The site on pectate lyase E posed a problem of mixed charge. It was built mostly from loops, with clusters of acidic side chains lying among lysines, an arginine and exposed backbone groups. A binder had to pair with this polar surface without crowding like charges together.

Target sequence: MYQPLLLLPLLLTSAFANPHDPHIHHSLEKRASFPIPSSKGSVTFSSPKTISGTFDGGMKTYGRGVKCTGQDEGGDEDAVFILKDGATLKNAIIGADQIEGVHCEGSCTIENVWWTDVCEDALSLKGSGSGTHKIIGGGARNADDKVIQHNSGGKVIIQDFTVQNFGKLYRACGNCKKQFKRTVKISGVKASSGKALVGINSNYGDTASIKGCATSVKEICVEYEGTNNNSKEPKKKSSGPSSYCKYSEPLSKC

Starting binder, a 93-residue minibinder: QDDFRLTDDERDFLRRMAPSSQADLRDLLRRLRELQRAAGGNYSTDWDAESNSDSNTLMQQIARVRMRLKKLVRKNLGEAGAEEFVRRMRRQQ

Structure prediction before any mutation:
């Protein structure tokens, strides 16, 4: 009497995220669309491209041919683009194969520039002075730390920018050795799946003005007590509308 | 030639990575331990500590490596996986 042992091996689904668990897939549901233009080609730089005037990228994708992982140092040498004071970068896609994104050495204009997968900060505003920085159109995704790191002083204007899956859109440097009064003005932002849209140091008189929409963004404007010691962390003071954080709570959903 | 050994928690995450990410995870964890040793234990346990690309202090380097670790784990295991990773890494610190 032959008894067939029908052992149907239950295929154990891997320990990968279960798509039925709302907690695990929360951020996935909020990444519905990213309106990046079609790429017109691909360019890999062996070193940063320095811009002194206006560079129209022709909506090509620019990178450095390196992984985000495996490099620790960061800095100007790892940038895709370096903009000299007064320079303009427009109509470009920053690819995933890079580390330091775009660096402005002074005042700059960034127009219709798209970061597909941010490694370090997408845009670093550097230099020892105060300038005006304009970010008009474009977008960034996956900036786990920051999209815009403002290390210099002066004013940042962000207009019609799309940001998804991010730590912060804008951060006034919380622990730079040289500190400044900084101003950020945001209009027409479309933000989704973020921790904090804006971080400013109110103890230095920073101000933020914010208009736009936000979906699944935990905090809109955070005030910090900044420090001039690189080895210390700034202290979070508060979150929400204030004389420093100027916006209508809540922002419309996108 | 220092022996770099993953903890049990670190190996658990390594096995859950796509093969293309496993070497990257190992390299970032080795770098983090090297930086923590160089700092002599004088570093924050806050995995959300900010970095500053203009600075190269050990604290800034640790913050950058931690952010890359979170990004790599999130890409492979989602937001919940990255949060679990941070919790288990903080516990072993």

All structures and outcomes here were computed, not measured, with each effect judged by comparing modelled interfaces. Each trial altered the best design so far, called the template, and every swap refers to the binder.

## Trial 1: Positions 50, 53 and 75

E50->P + S53->P + K75->R was predicted to be deleterious. In the binder's long loop, E50 lost its salt bridge to target R171, and P53 traded a hydrogen bond with target S124 for contact with target D121 and Q149. R75, in helix 3, preserved the bridge to target D117. The prolines, which remove polar groups and restrict the backbone, seemed the likelier culprits.

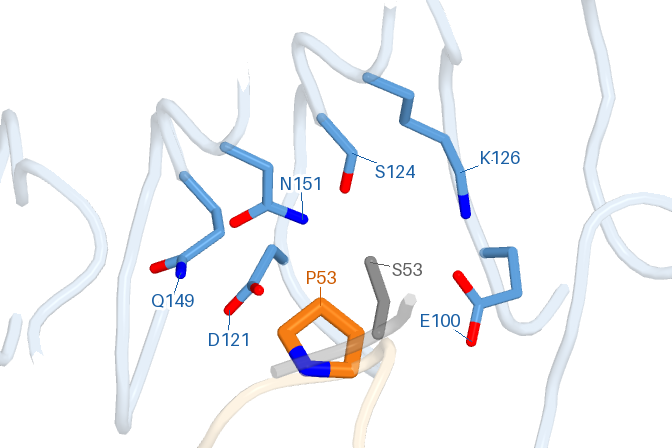
S53->P near target D121, S124 and Q149, with the old side chain gray, the new one orange and target residues blue. The close-ups each come from a single predicted structure, whose polar contacts are dashed; the text follows the consensus of the predictions, so the two can differ.

## Trial 2: Position 24

D24->K was expected to reduce affinity sharply. This helix 2 aspartate had formed a salt bridge with target K67 and a hydrogen bond with target T69. Lysine held neither, probably because it brought positive charge toward another lysine.

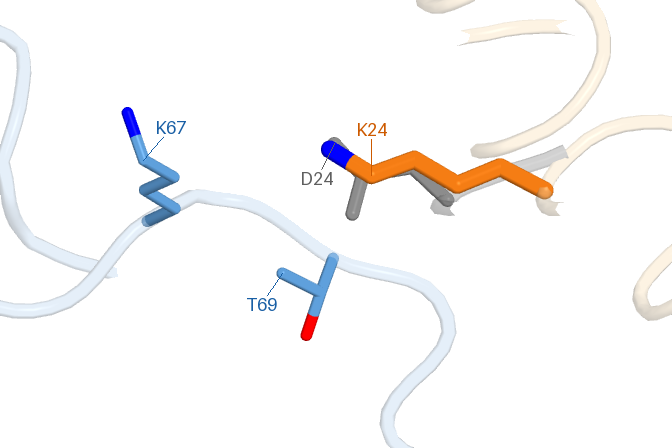
D24->K beside target K67 and T69.

## Trial 3: Positions 28, 77 and 80

L28->I + L77->P + A80->K was predicted to be very harmful. The variant could not be placed reliably on the target. Of these positions, only L28 had made lasting contact, against target T69. Proline may have disrupted helix 3, but no swap was isolated.

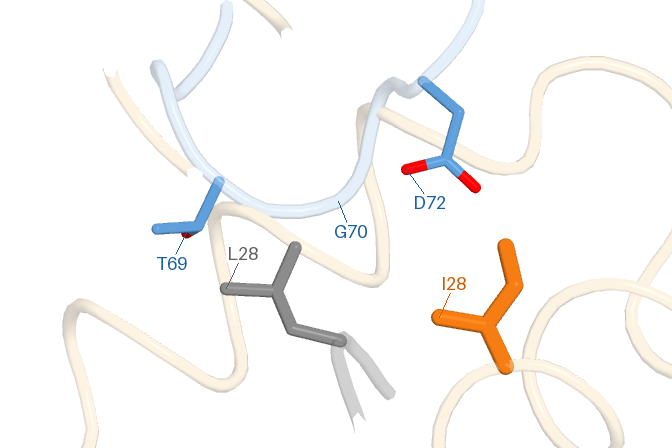
L28->I overlaid on the template's pose, near target T69, G70 and D72.

## Trial 4: Positions 48, 71 and 72

For D48->E + K71->Q + L72->R, the prediction was strongly deleterious. Loop residue 48 lost its salt bridge to target K195. In helix 3, Q71 kept the hydrogen bonds to the backbone of target V118 and N142 but, being uncharged, lost the bridge to target D117. R72 exchanged leucine's contact with target T69 for a hydrogen bond to the backbone of target C68. The lost charge pairs plausibly outweighed that gain.

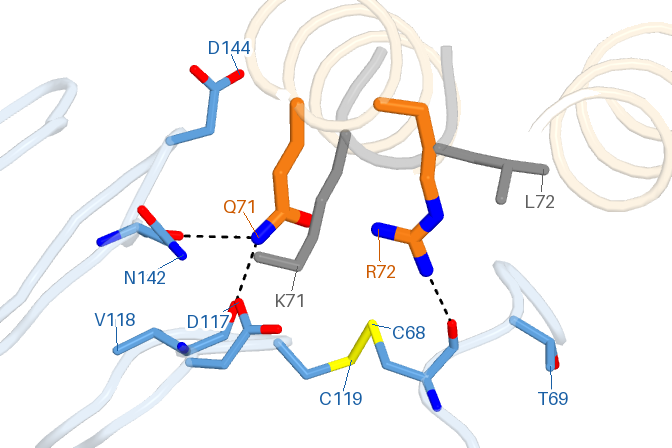
K71->Q + L72->R near target C68, T69, D117, V118 and N142.

## Trial 5: Position 74

R74->Q was predicted to be neutral, so the template stood. A salt bridge from helix 3 to target D144 gave way to a hydrogen bond with target N165. Either the bridge mattered little or the new bond compensated.

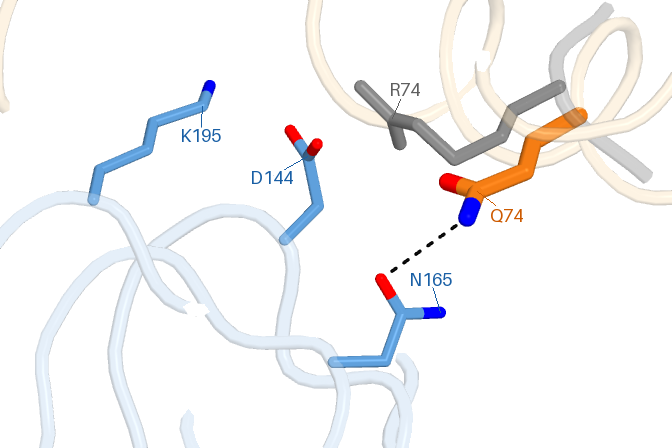
R74->Q near target D144 and N165.

## Trial 6: Position 28

L28->Y was expected to reduce affinity. Tyrosine still lay against target T69 and added hydrogen bonds to the backbone of target T69 and G70. Elsewhere, binder Q60 lost its bond to the backbone of target N230, so accommodating the ring may have strained the wider fit.

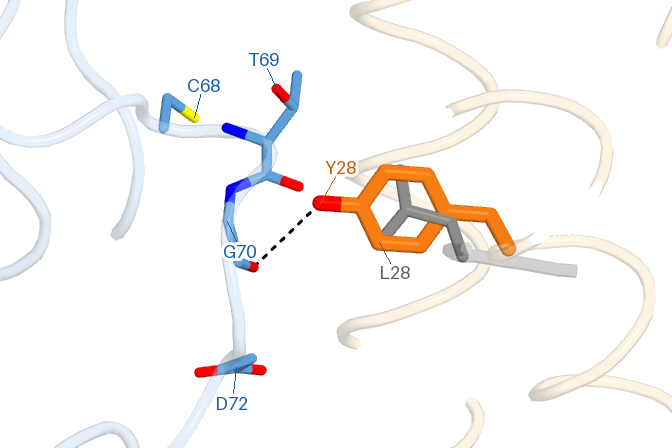
L28->Y beside target T69 and G70.

## Trial 7: Position 59

The swap M59->P was predicted to be harmless, though no improvement. Methionine had rested against target S231 and K232, whereas proline only grazed S231. That packing apparently contributed little, and helices often tolerate proline near their beginning.

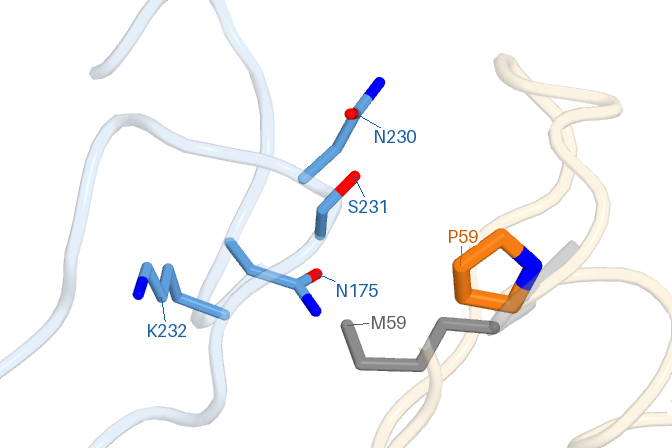
M59->P near target S231 and K232.

## Trial 8: Position 80

A80->S was expected to leave affinity about the same. Neither side chain at this helix 4 position engaged the target consistently, and the template kept alanine.

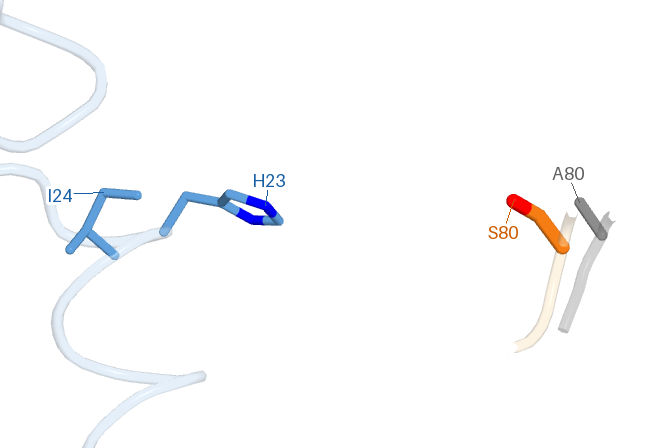
A80->S with target H23 and I24.

## Trial 9: Position 55

A large drop in affinity was expected from S55->Y. The small loop serine had nestled against target N230; with tyrosine, no dependable binding arrangement emerged. The ring was probably too bulky for that space.

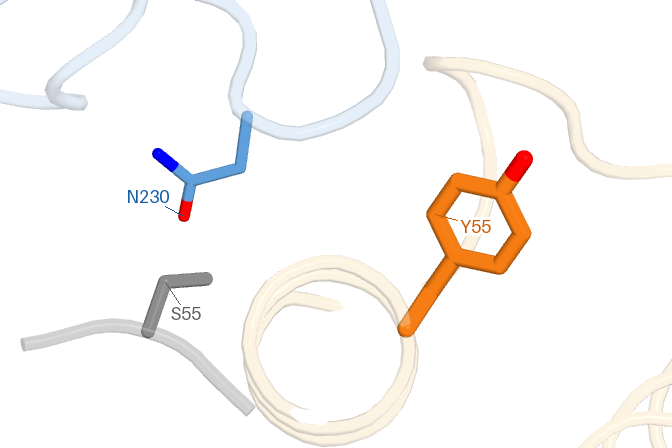
S55->Y overlaid on the template's pose, beside target N230.

## Trial 10: Position 80

A80->H was predicted to be neutral and was not kept. Histidine, like alanine, found no lasting partner. Binder R64 gained a hydrogen bond to the backbone of target E73, and binder K71 a bridge to target D144, without evident benefit.

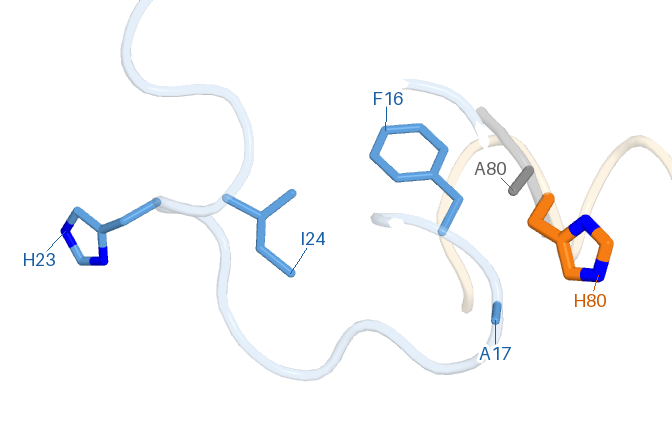
A80->H with target F16, A17, H23 and I24.

## Trial 11: Positions 31, 51 and 54

R31->A + S51->D + D54->N was predicted to be harmful. The binder shifted, although position 31 only brushed the target before and after. D51 lost serine's hydrogen bond to target D145 and put negative charge near both that residue and target E120. N54 gave up the bridge to target K126 and the hydrogen bond to target N151. Repulsion and lost pairing could both have contributed.

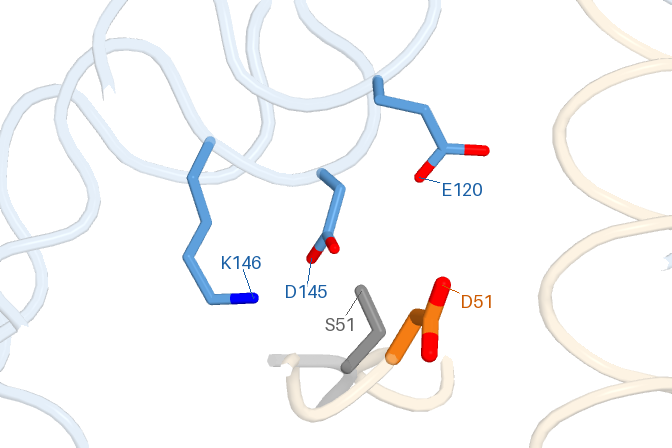
S51->D near target E120, D145 and K146.

## Trial 12: Position 57

T57->E was expected to enhance affinity, and it became the template. Threonine had skimmed target N230 and S231 from the start of helix 3, while glutamate made no persistent contact. The benefit seemed indirect, arising in the preceding loop: binder E50 now met target P234, and binder D54 lost its bridge to target K126 but settled against target C176 and bonded to the backbone of target K177.

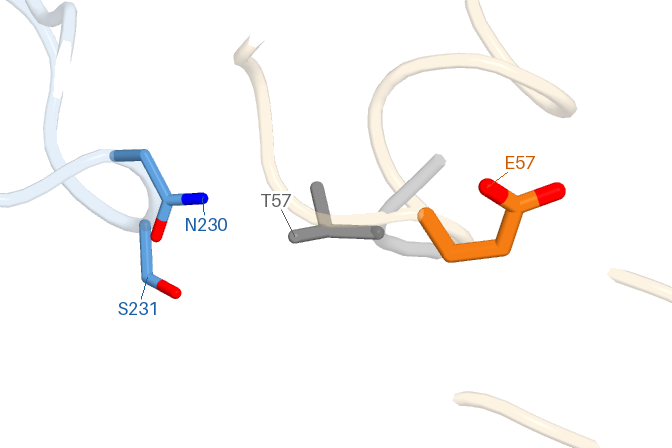
T57->E near target N230 and S231.

## Trial 13: Positions 54, 61 and 71

D54->Q + Q61->G + K71->S was predicted to be highly deleterious. No credible complex was obtained. D54 had held the target's C176–K177 stretch, and K71 had reached target D144 and the backbone of target V118 and N142, a span serine could hardly match. Q61 had no regular partner, but glycine may have loosened helix 3. The blame could not be divided.

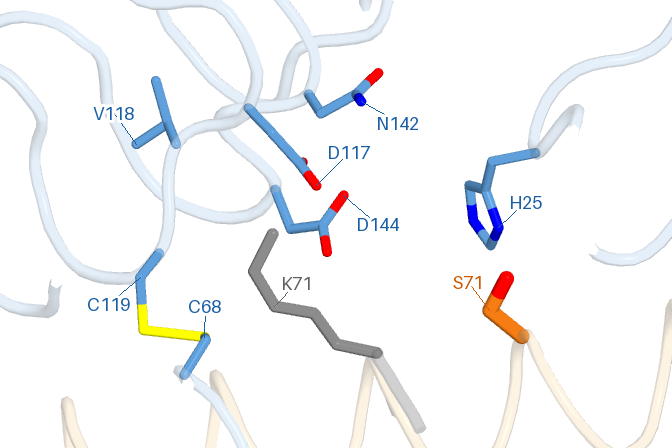
K71->S overlaid on the template's pose, near target V118, N142 and D144.

## Trial 14: Position 50

Alone, E50->D was expected to reduce affinity greatly. Aspartate retained the bridge to target R171 and added one to target K168, but it left target P234 and sat near the like charge of target D145. Binder N52 also lost its hydrogen bond to target N151. Glutamate's extra carbon probably positioned the charge and the loop better.

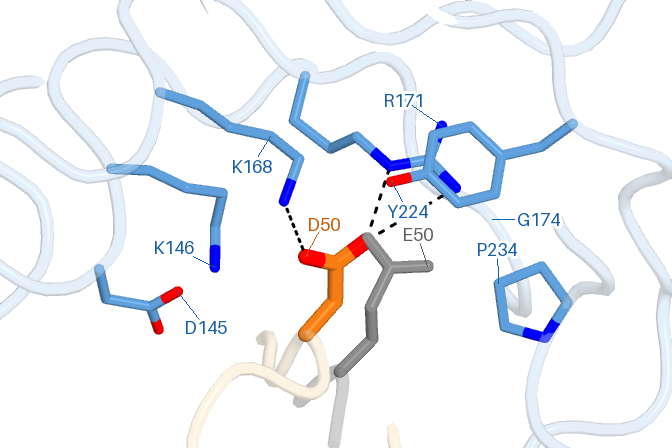
E50->D among target D145, K168, R171 and P234.

## Trial 15: Positions 59, 60 and 67

M59->L + Q60->N + M67->V was predicted to be beneficial, and all three helix 3 swaps entered the template. L59 kept the contact with target S231, and position 60 remained unengaged. V67 sat against target D145, where methionine had only grazed target C119. Binder E50 also gained a hydrogen bond to the backbone of target G174. Shorter side chains may have seated the helix better, though none could be credited alone.

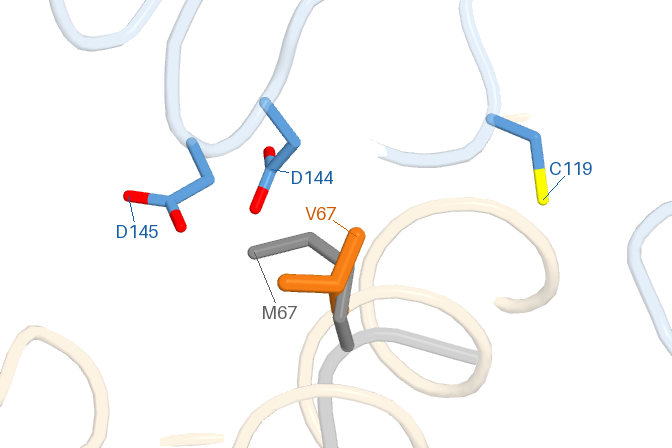
M67->V near target C119, D144 and D145.

## Trial 16: Position 67

V67->F was predicted to be harmful. Phenylalanine touched target D144 as well as D145, but binder R64 and R68 lost their bridges to target D72, and binder E50 its bond to target G174. The larger side chain presumably displaced these polar pairs.

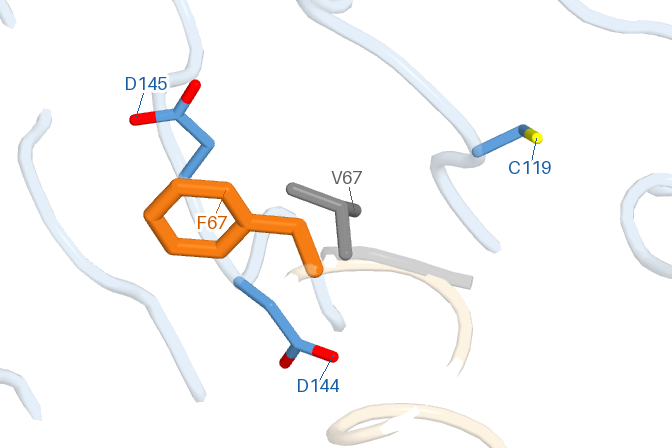
V67->F beside target D144 and D145.

## Trial 17: Positions 20, 50 and 75

Lower affinity was expected for S20->E + E50->D + K75->R. Position 20, in helix 2, stayed out of the interface, and R75 gained a bridge to target D117. D50 kept target R171 and P234 but lost G174, N175 and E233, while binder R64 and R68 lost their bridges to target D72. Trial 14 made the shortened acid the likeliest cause.

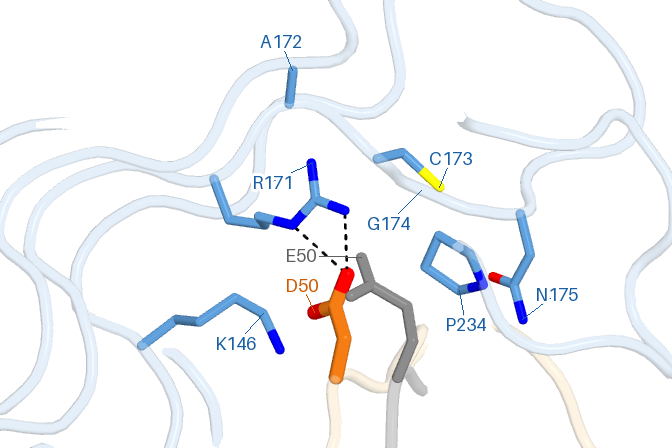
E50->D near target R171, G174, N175 and P234.

## The best design

The best design came from trial 15 and carried T57->E + M59->L + Q60->N + M67->V. It was predicted to bind far better than the start, with a confidently modelled interface.

Final binder: QDDFRLTDDERDFLRRMAPSSQADLRDLLRRLRELQRAAGGNYSTDWDAESNSDSNELLNQIARVRVRLKKLVRKNLGEAGAEEFVRRMRRQQ

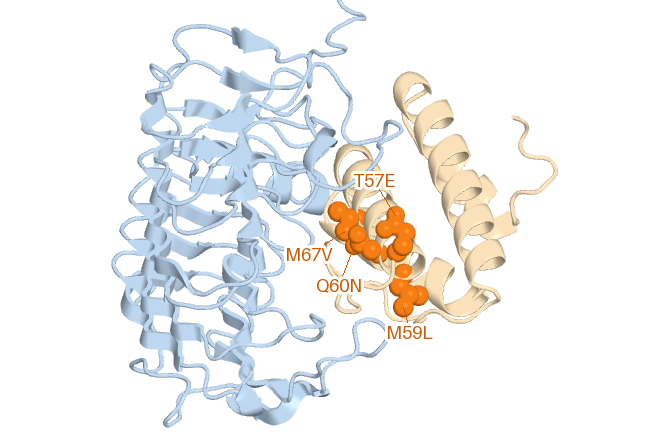
The final complex, with the target pale blue, the binder pale orange and side chains that differ from the start as orange spheres.

## What this target wants

The predictions favored matching charges region by region. On helix 2, that meant aspartate at 24 facing target K67 and T69, with leucine beside it at 28. In the loop, they favored glutamate at 50, reaching target R171 and G174, and a small residue at 55. The loop also kept D48 against target K195 and D54 along the backbone of target K177, though these were changed only in combinations.

Helix 3 met the acidic patches with basic residues: R64 and R68 paired with target D72 and E120, and K71 with target D117 and nearby backbone. Their value was inferred from contacts, since none was swapped alone. Glutamate at 57 and compact valine at 67 were favored, while 59, 74 and 80 tolerated the single swaps tried.

The predictions argued against lysine at 24, aspartate at 50 and aromatic rings at 28, 55 or 67, and less certainly against an acid at 51 or prolines at 50 and 53. Extra local contacts did not pay when polar pairs elsewhere were lost.